# Substitutions in a minibinder against a Kocuria Fis family transcriptional regulator

The starting design is an 89-residue minibinder that lies against its target, a Fis family transcriptional regulator from Kocuria, mainly through one strand and one helix. All structures and binding outcomes here are computational predictions, not measurements.

Target sequence: MRWDELFEDMEAQLDHARVRMVETEAVETARAEFARLSLLERLAAHRGMPVRLRPSRGDTLEGVLADVGSGWAVVRERHLQHLVPLVGVVWWEGLPRRFELLPESSTIRRLGMGHVLRALSTARVHVRVVLRDGAAHEELEGTVDAVGQDFFDVAVHPQDEFRRRRAVTAVRTVPFASVAVVSSLDAG

Starting design: GSVEKRLPRGFVFRMRVSDEDPEEVIEELSEGGRAAVPIVFVLDSGRTLTAVLVYQAPDFDEEAEREFRVLDNRAFAIASRRARRLAAQ

The predicted pose of the binder on its target:
Amino acid sequence: MRWDELFEDMEAQLDHARVRMVETEAVETARAEFARLSLLERLAAHRGMPVRLRPSRGDTLEGVLADVGSGWAVVRERHLQHLVPLVGVVWWEGLPRRFELLPESSTIRRLGMGHVLRALSTARVHVRVVLRDGAAHEELEGTVDAVGQDFFDVAVHPQDEFRRRRAVTAVRTVPFASVAVVSSLDAG
Amino acid sequence: GSVEKRLPRGFVFRMRVSDEDPEEVIEELSEGGRAAVPIVFVLDSGRTLTAVLVYQAPDFDEEAEREFRVLDNRAFAIASRRARRLAAQ
């Protein structure tokens, strides 16, 4: 009797230990797989979908995730497009567990924020730049003149409709690292 | 192709690789469930891997929720590994 109970108890303990080990292994495996995923891969899978985000400065943005690349995203909100450096985003909302696996050779991994800024410069689009570390409510308005490796020049002028003379300009050289948001009218 | 694996205690794992709209696939794979959390991996041109862990028993109490989280970790690992294998082909 007691020996039979002892063996059954040992068997139950071994089964319990085996179950605990399987549960622990499942958690460890899931953590390892999730740790291999980047924010970029999660965002890439949400292109064309609604998202919300909070930049480090400025208002919460809500719109359609139009495009992503190395260190940046573009969100389209009604008639505006917002270029957002990923490092400047406090949080994202609307990103279920959907991922796009991006090999190292992926074009998405190669195109930095300068790519988007050059497109804005070529199109001569009026932009509004919100700065991460500037004074409260500090913004630059104007056009992108030149784009370097990790900086760009903004020719500062008020937004001017095509029928108005351009105001006297100053040129501000802005490091990419100083940007919270670059907004422009949606070209379509 | 769909794959379905019935699990103990009212859980079902479902997975599909297709070029269908992932939202439609999620809805189909979640049928009959009280709780379902999808996982989607976008692969090469036009294909996605969609996986869902579904709970079909009548009650979704705290015990079922705890078990769901454990099994969901396993589902995520399976889906992730399968997606990486398919992407490498």
């Amino acid at each position: 009797m007691r020996w039979d109970e002892l063996f059954e108890d040992m068997e139950a303990q071994l089964d319990h230990a085996r179950v605990r080990m399987v549960e622990t292994e499942a958690v460890e495996t899931a953590r390892a797989e999730f740790a291999r995923l980047s924010l970029l891969e999660r965002l890439a899978a949400h292109r064309g979908m609604p998202v919300r985000l909070r930049p480090s400065r400025g208002d919460t943005l809500e719109g359609v995730l139009a495009d992503v690349g190395s260190g940046w995203a573009v969100v389209r909100e009604r008639h505006l497009q917002h270029l957002v450096p990923l490092v400047g985003v406090v949080w994202w909302e609307g990103l279920p567990r959907r991922f796009e696996l991006l090999p190292e050779s992926s074009t998405i991994r190669r195109l930095g924020m300068g790519h988007v800024l050059r497109a804005l410069s070529t199109a001569r689009v009026h932009v509004r730049v919100v700065l991460r570390d500037g004074a409260a409510h500090e913004e630059l308005e104007g056009t992108v003149d030149a784009v370097g490796q990790d900086f760009f020049d903004v020719a500062v002028h008020p937004q001017d409709e095509f029928r108005r003379r351009r105001a006297v300009t100053a040129v501000r050289t802005v490091p990419f690292a100083s940007v919270a948001v670059v907004s422009s009218l949606d070209a379509g | 192709g769909s794959v379905e694996k019935r699990l103990p205690r009212g859980f079902v794992f479902r997975m599909r690789v297709s070029d269908e709209d992932p939202e439609e696939v999620i809805e189909e794979l979640s049928e009959g469930g009280r709780a379902a959390v999808p996982i989607v991996f976008v692969l090469d041109s036009g294909r996605t891997l969609t996986a869902v862990l579904v709970y079909q028993a009548p009650d979704f109490d705290e015990e079922a929720e705890r078990e769901f989280r454990v099994l969901d970790n396993r589902a995520f690992a399976i889906a992730s590994r399968r997606a990486r294998r398919l992407a490498a082909q």

On the binder's third strand, V40 and V42 form backbone hydrogen bonds with the target segment R97 to F99. The binder's second helix runs along a target helix, placing binder F76 against target F34, and binder S80, R81 and R84 around target E33. Each design is built on and compared with the reference, the best design so far, which is initially this one.

## The second helix and the loop after the third strand

Per the model, R84Y probably lowers affinity for the target sharply. In the reference, binder R84 forms a salt bridge with target E33 and rests against target R36 and L101. The variant has no reliably predicted binding geometry, possibly because tyrosine offers neither the charge nor the flexible reach of arginine.

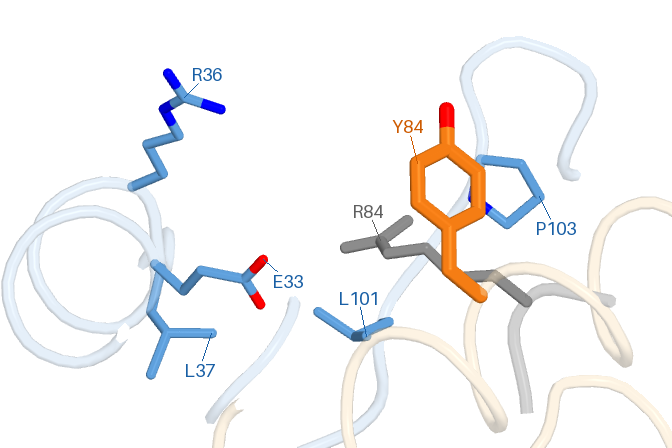
R84Y with target E33, R36, L37, L101 and P103, showing the old side chain in gray, the new one in orange and target residues in blue. Only one of the repeated predictions is pictured each time, with dashes for its possible hydrogen bonds; the text goes by what most predictions agree on, which may be fewer bonds.

The S80D variant is set against the reference, and its predicted binding is far inferior. Binder S80 hydrogen-bonds to target E33. No dependable complex emerges with aspartate, which would presumably put one negative charge directly against another.

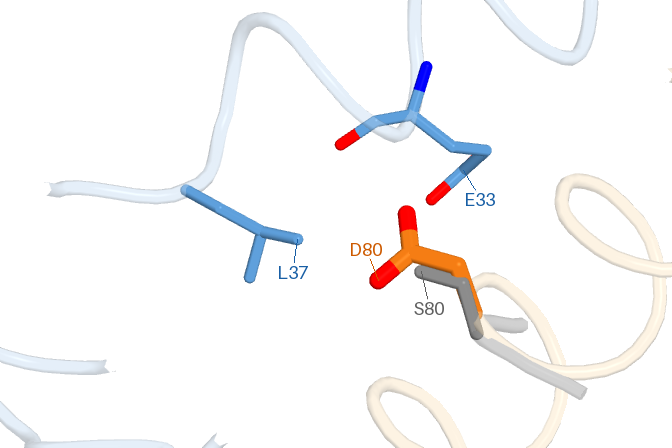
S80D laid onto the reference pose, with target E33 and L37.

In simulations of the complex, the R84E variant binds much less favorably than the reference. Its placement is uncertain, but reversing the charge would turn attraction to target E33 into repulsion. Any benefit of an acid near target R36 seems insufficient, and both replacements of binder R84 suggest a preference for a long, positive side chain.

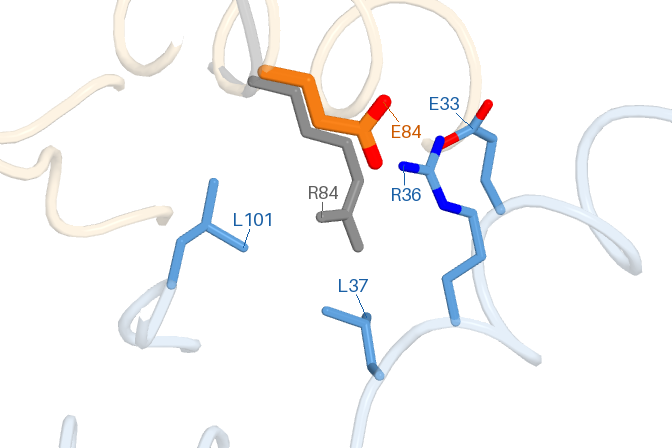
R84E superimposed on the reference pose, with target E33, R36, L37 and L101.

R74P probably causes a large drop in affinity, according to the model. Binder R74 only grazes target V22 and A26, so little direct contact is at stake. The variant cannot be placed with confidence, plausibly because proline, lacking a backbone amide hydrogen, disrupts the second helix.

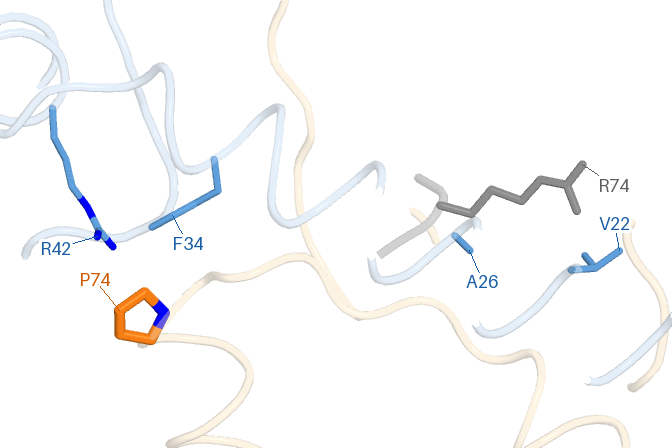
R74P laid onto the reference pose, with target V22, A26, F34 and R42.

Set against the reference, D44P shows far superior predicted binding. Binder D44, in the loop after the third strand, has no lasting contact with the target, whereas P44 rests against target P103. Proline may help both by adding nonpolar contact and by stiffening the loop. D44P is carried forward into the reference.

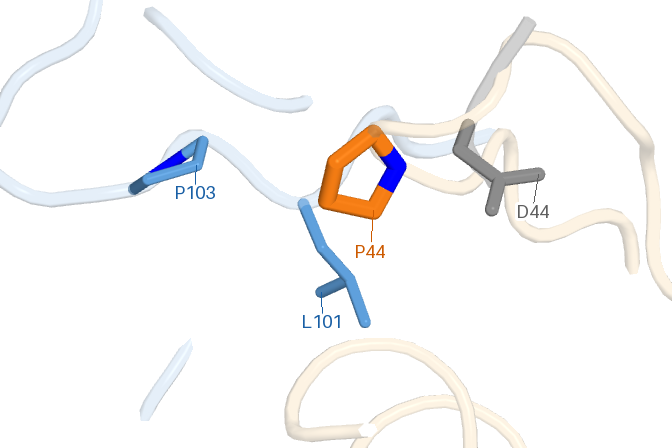
D44P with target L101 and P103.

In simulations, the A83G variant binds far less favorably than the new reference. Binder A83, in the second helix, only brushes target L101, and the variant yields no trustworthy pose. Glycine's flexibility probably destabilizes the helix beside binder S80 and R84.

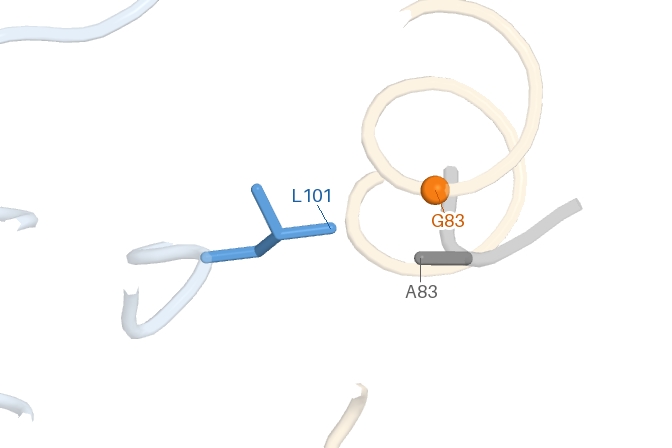
A83G overlaid on the reference pose, with target L101.

Per the model, S80T probably lowers affinity. Binder T80 still touches target E33 but loses the hydrogen bond, and a new bond from binder R84 to the backbone of target R36 does not compensate. Together with S80D, this suggests that the site suits a small, unbranched hydrogen-bond donor.

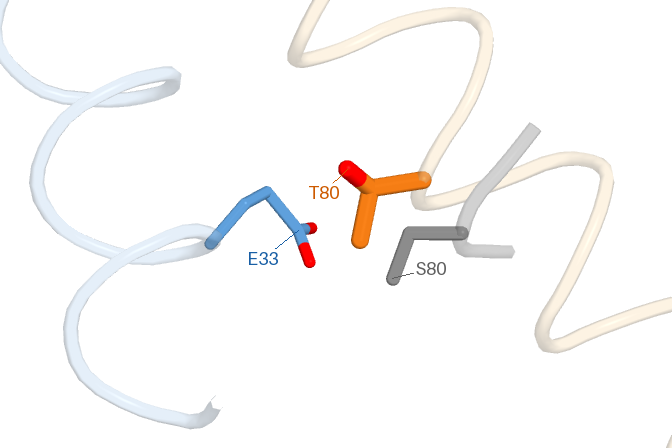
S80T with target E33.

## The paired strand and the helix face

When V40H is compared with the reference, its computed binding is far inferior. Binder V40 pairs its backbone with target R97 and F99 and lays its side chain against target R98. The variant's binding geometry is unresolved. Histidine lacks the β-branching that makes valine well suited to strands, so it may unsettle this pairing.

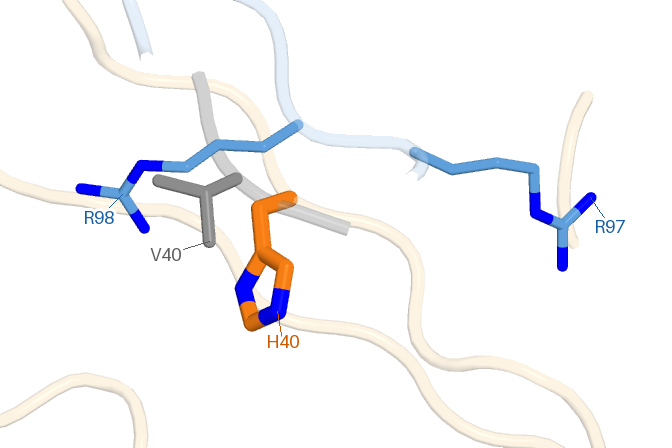
V40H with target R97 and R98.

In the modelled complex, A77I binds more favorably than the reference. Binder A77, on the second helix, touches target T29, while I77 also reaches target A30. The larger nonpolar side chain appears to fill the space between the helices better, although binder N73 loses contact with target V27, and binder F76 with target F99. A77I joins D44P in the reference.

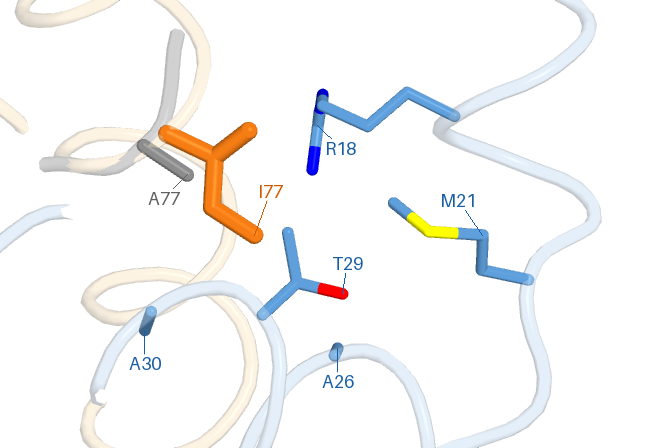
A77I with the earlier binder laid onto the new pose, showing target R18, M21, A26, T29 and A30.

The model indicates that V40M probably reduces affinity. Binder M40 keeps the backbone bonds and the contact with target R98. However, the salt bridge from binder E23 to target R98 disappears, as does the contact of binder P44 with target P103. As with histidine, a longer side chain without β-branching seems to fit less well than valine.

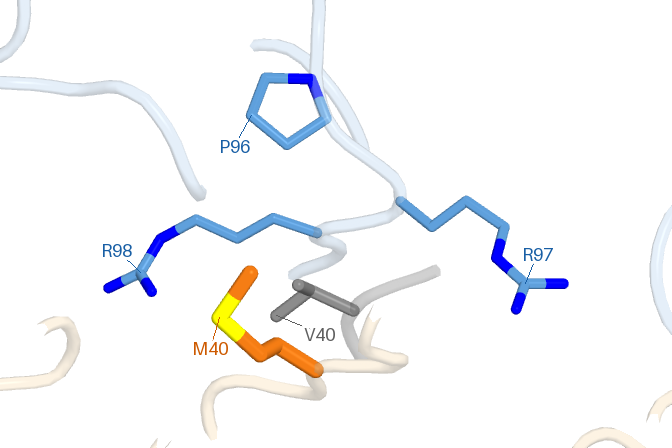
V40M with target P96, R97 and R98.

The V70Y variant is set against the reference, and its predicted binding is essentially indistinguishable. Binder V70, on the second helix, contacts target E23, and tyrosine extends this to target V22 and A26. The contacts do not explain why the wider footprint brings no gain.

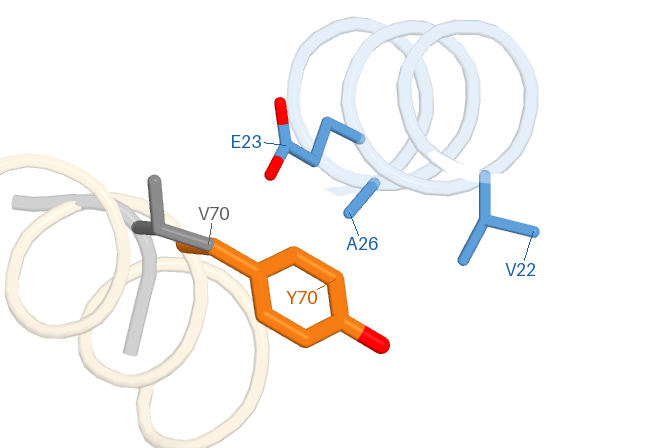
V70Y with target V22, E23 and A26.

In simulations, F41L binds much less favorably than the reference. Binder F41 projects from the third strand into a hydrophobic patch of target L37, F99 and L101. Leucine gives no well-defined complex, which suggests that the patch needs the size or flat face of the aromatic ring as well as its hydrophobicity.

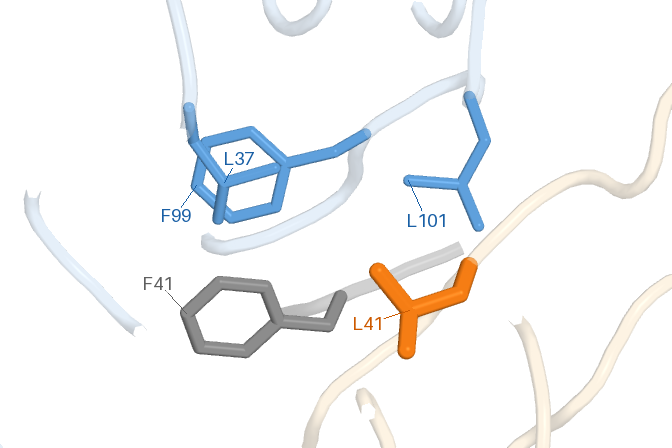
F41L with target L37, F99 and L101.

## The flanks of the interface

Per the model, R74L probably leaves affinity about the same. In the current reference, binder R74 lies against target A26, and L74 adds target D9 and M10. Binder F13, V70 and N73 also gain contacts with target M10, Q13 and V27, respectively, without evident benefit. Tolerance of helix-friendly leucine supports the inference that R74P acts through the backbone. The reference keeps R74.

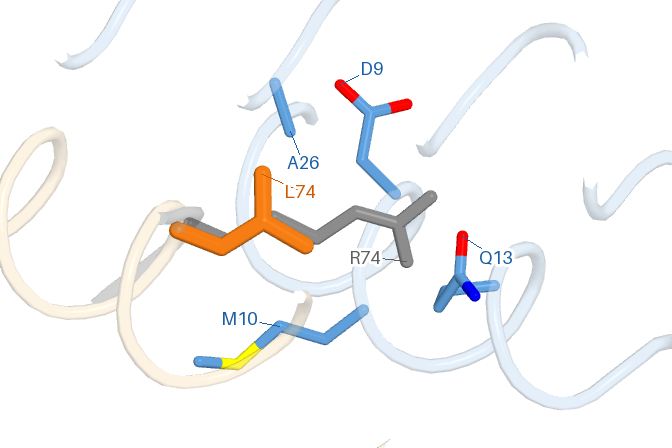
R74L with the earlier binder laid onto the new pose, showing target D9, M10, Q13 and A26.

Compared with the reference, D72Q has inferior predicted binding. Binder D72 reaches from the second helix to form a salt bridge with target R97. Neutral Q72 makes no persistent contact, and binder I39 also parts from target R97. The acid may therefore hold that arginine in place against the binder's strand.

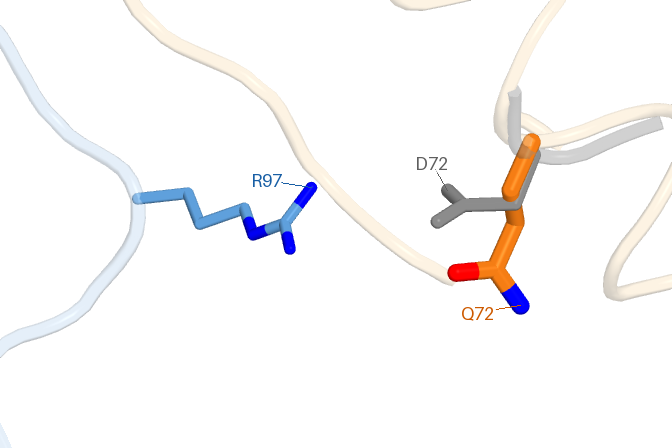
D72Q with target R97.

In the simulated complex, R66H binds far less favorably than the reference. Binder R66, early in the second helix, has no stable target contact in the reference, and the variant cannot be positioned reliably. The contacts leave this result unexplained, though an effect on the binder's own helix is possible.

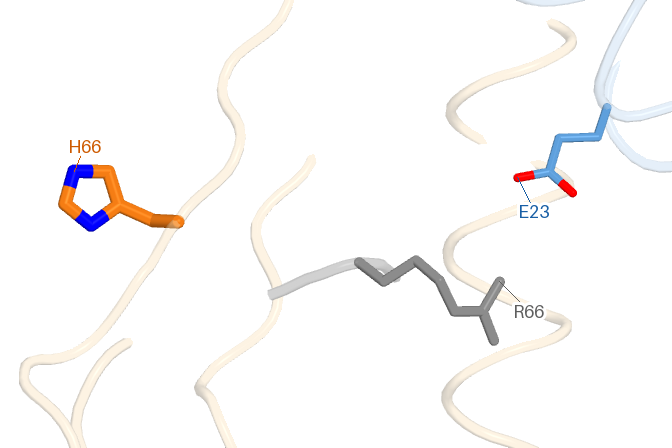
R66H laid onto the reference pose, with target E23.

According to the model, V37E probably boosts affinity. Binder V37, in the loop before the third strand, rests against target R97. Binder E37 keeps that contact and adds hydrogen bonds to the same residue, involving both its own backbone and the target's. The pose shifts: binder R66 now touches target E23, while binder E23 loses its salt bridge to target R98 and binder F41 leaves target L37. The added polar bonding plausibly outweighs these losses, and V37E is retained.

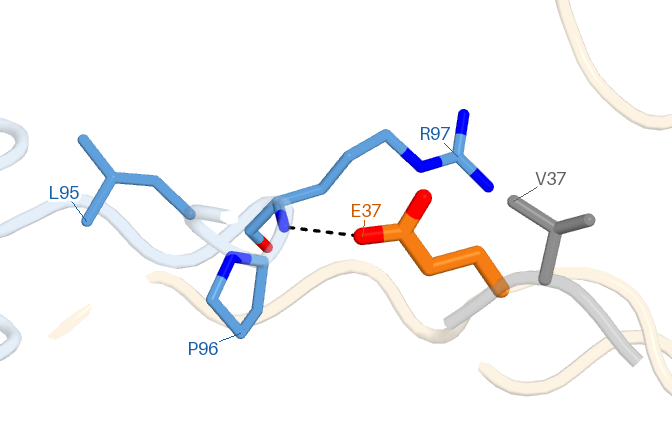
V37E with target L95, P96 and R97.

## The whole interface

The best design of the series is V37E/D44P/A77I. Its predicted binding is far better than that of the starting design, and its interface is modelled with confidence.

Final design: GSVEKRLPRGFVFRMRVSDEDPEEVIEELSEGGRAAEPIVFVLPSGRTLTAVLVYQAPDFDEEAEREFRVLDNRAFIIASRRARRLAAQ

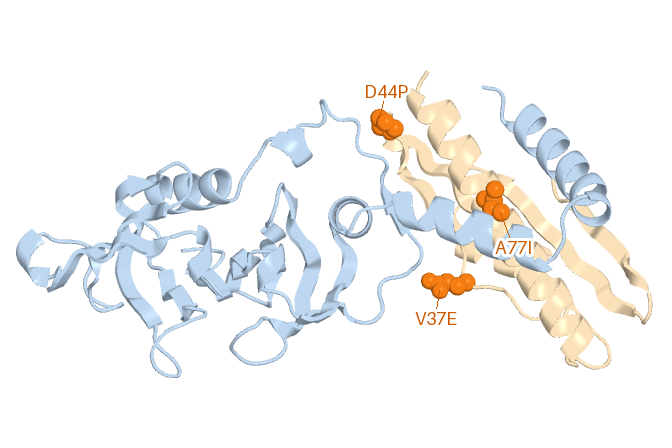
The final complex, with the target in pale blue, the binder in pale orange and the side chains that differ from the start (V37E/D44P/A77I) as orange spheres.

The predictions favor a binder whose strand pairs with the backbone of target R97 to L101. That strand does best with compact, β-branched valine at binder position 40 and an aromatic ring at 41. In the adjoining binder loops, glutamate at 37 engages target R97, and proline at 44 meets target P103.

Along the binder's second helix, the predictions favor an acid at 72 for target R97, a larger nonpolar side chain such as isoleucine at 77 for target T29 and A30, and serine at 80 for target E33. Arginine is preferred to the alternatives tried at binder positions 66 and 84, although in the final complex the salt bridge to target E33 comes from binder R81 and no longer from R84. Binder F76 and R81 both contact the target but are not varied here, while V70Y and R74L add contacts without predicted gain.

The predictions argue against proline or glycine within this helix, acids facing target E33, loss of the charge at binder position 72, longer side chains at 40 and a smaller, nonaromatic one at 41.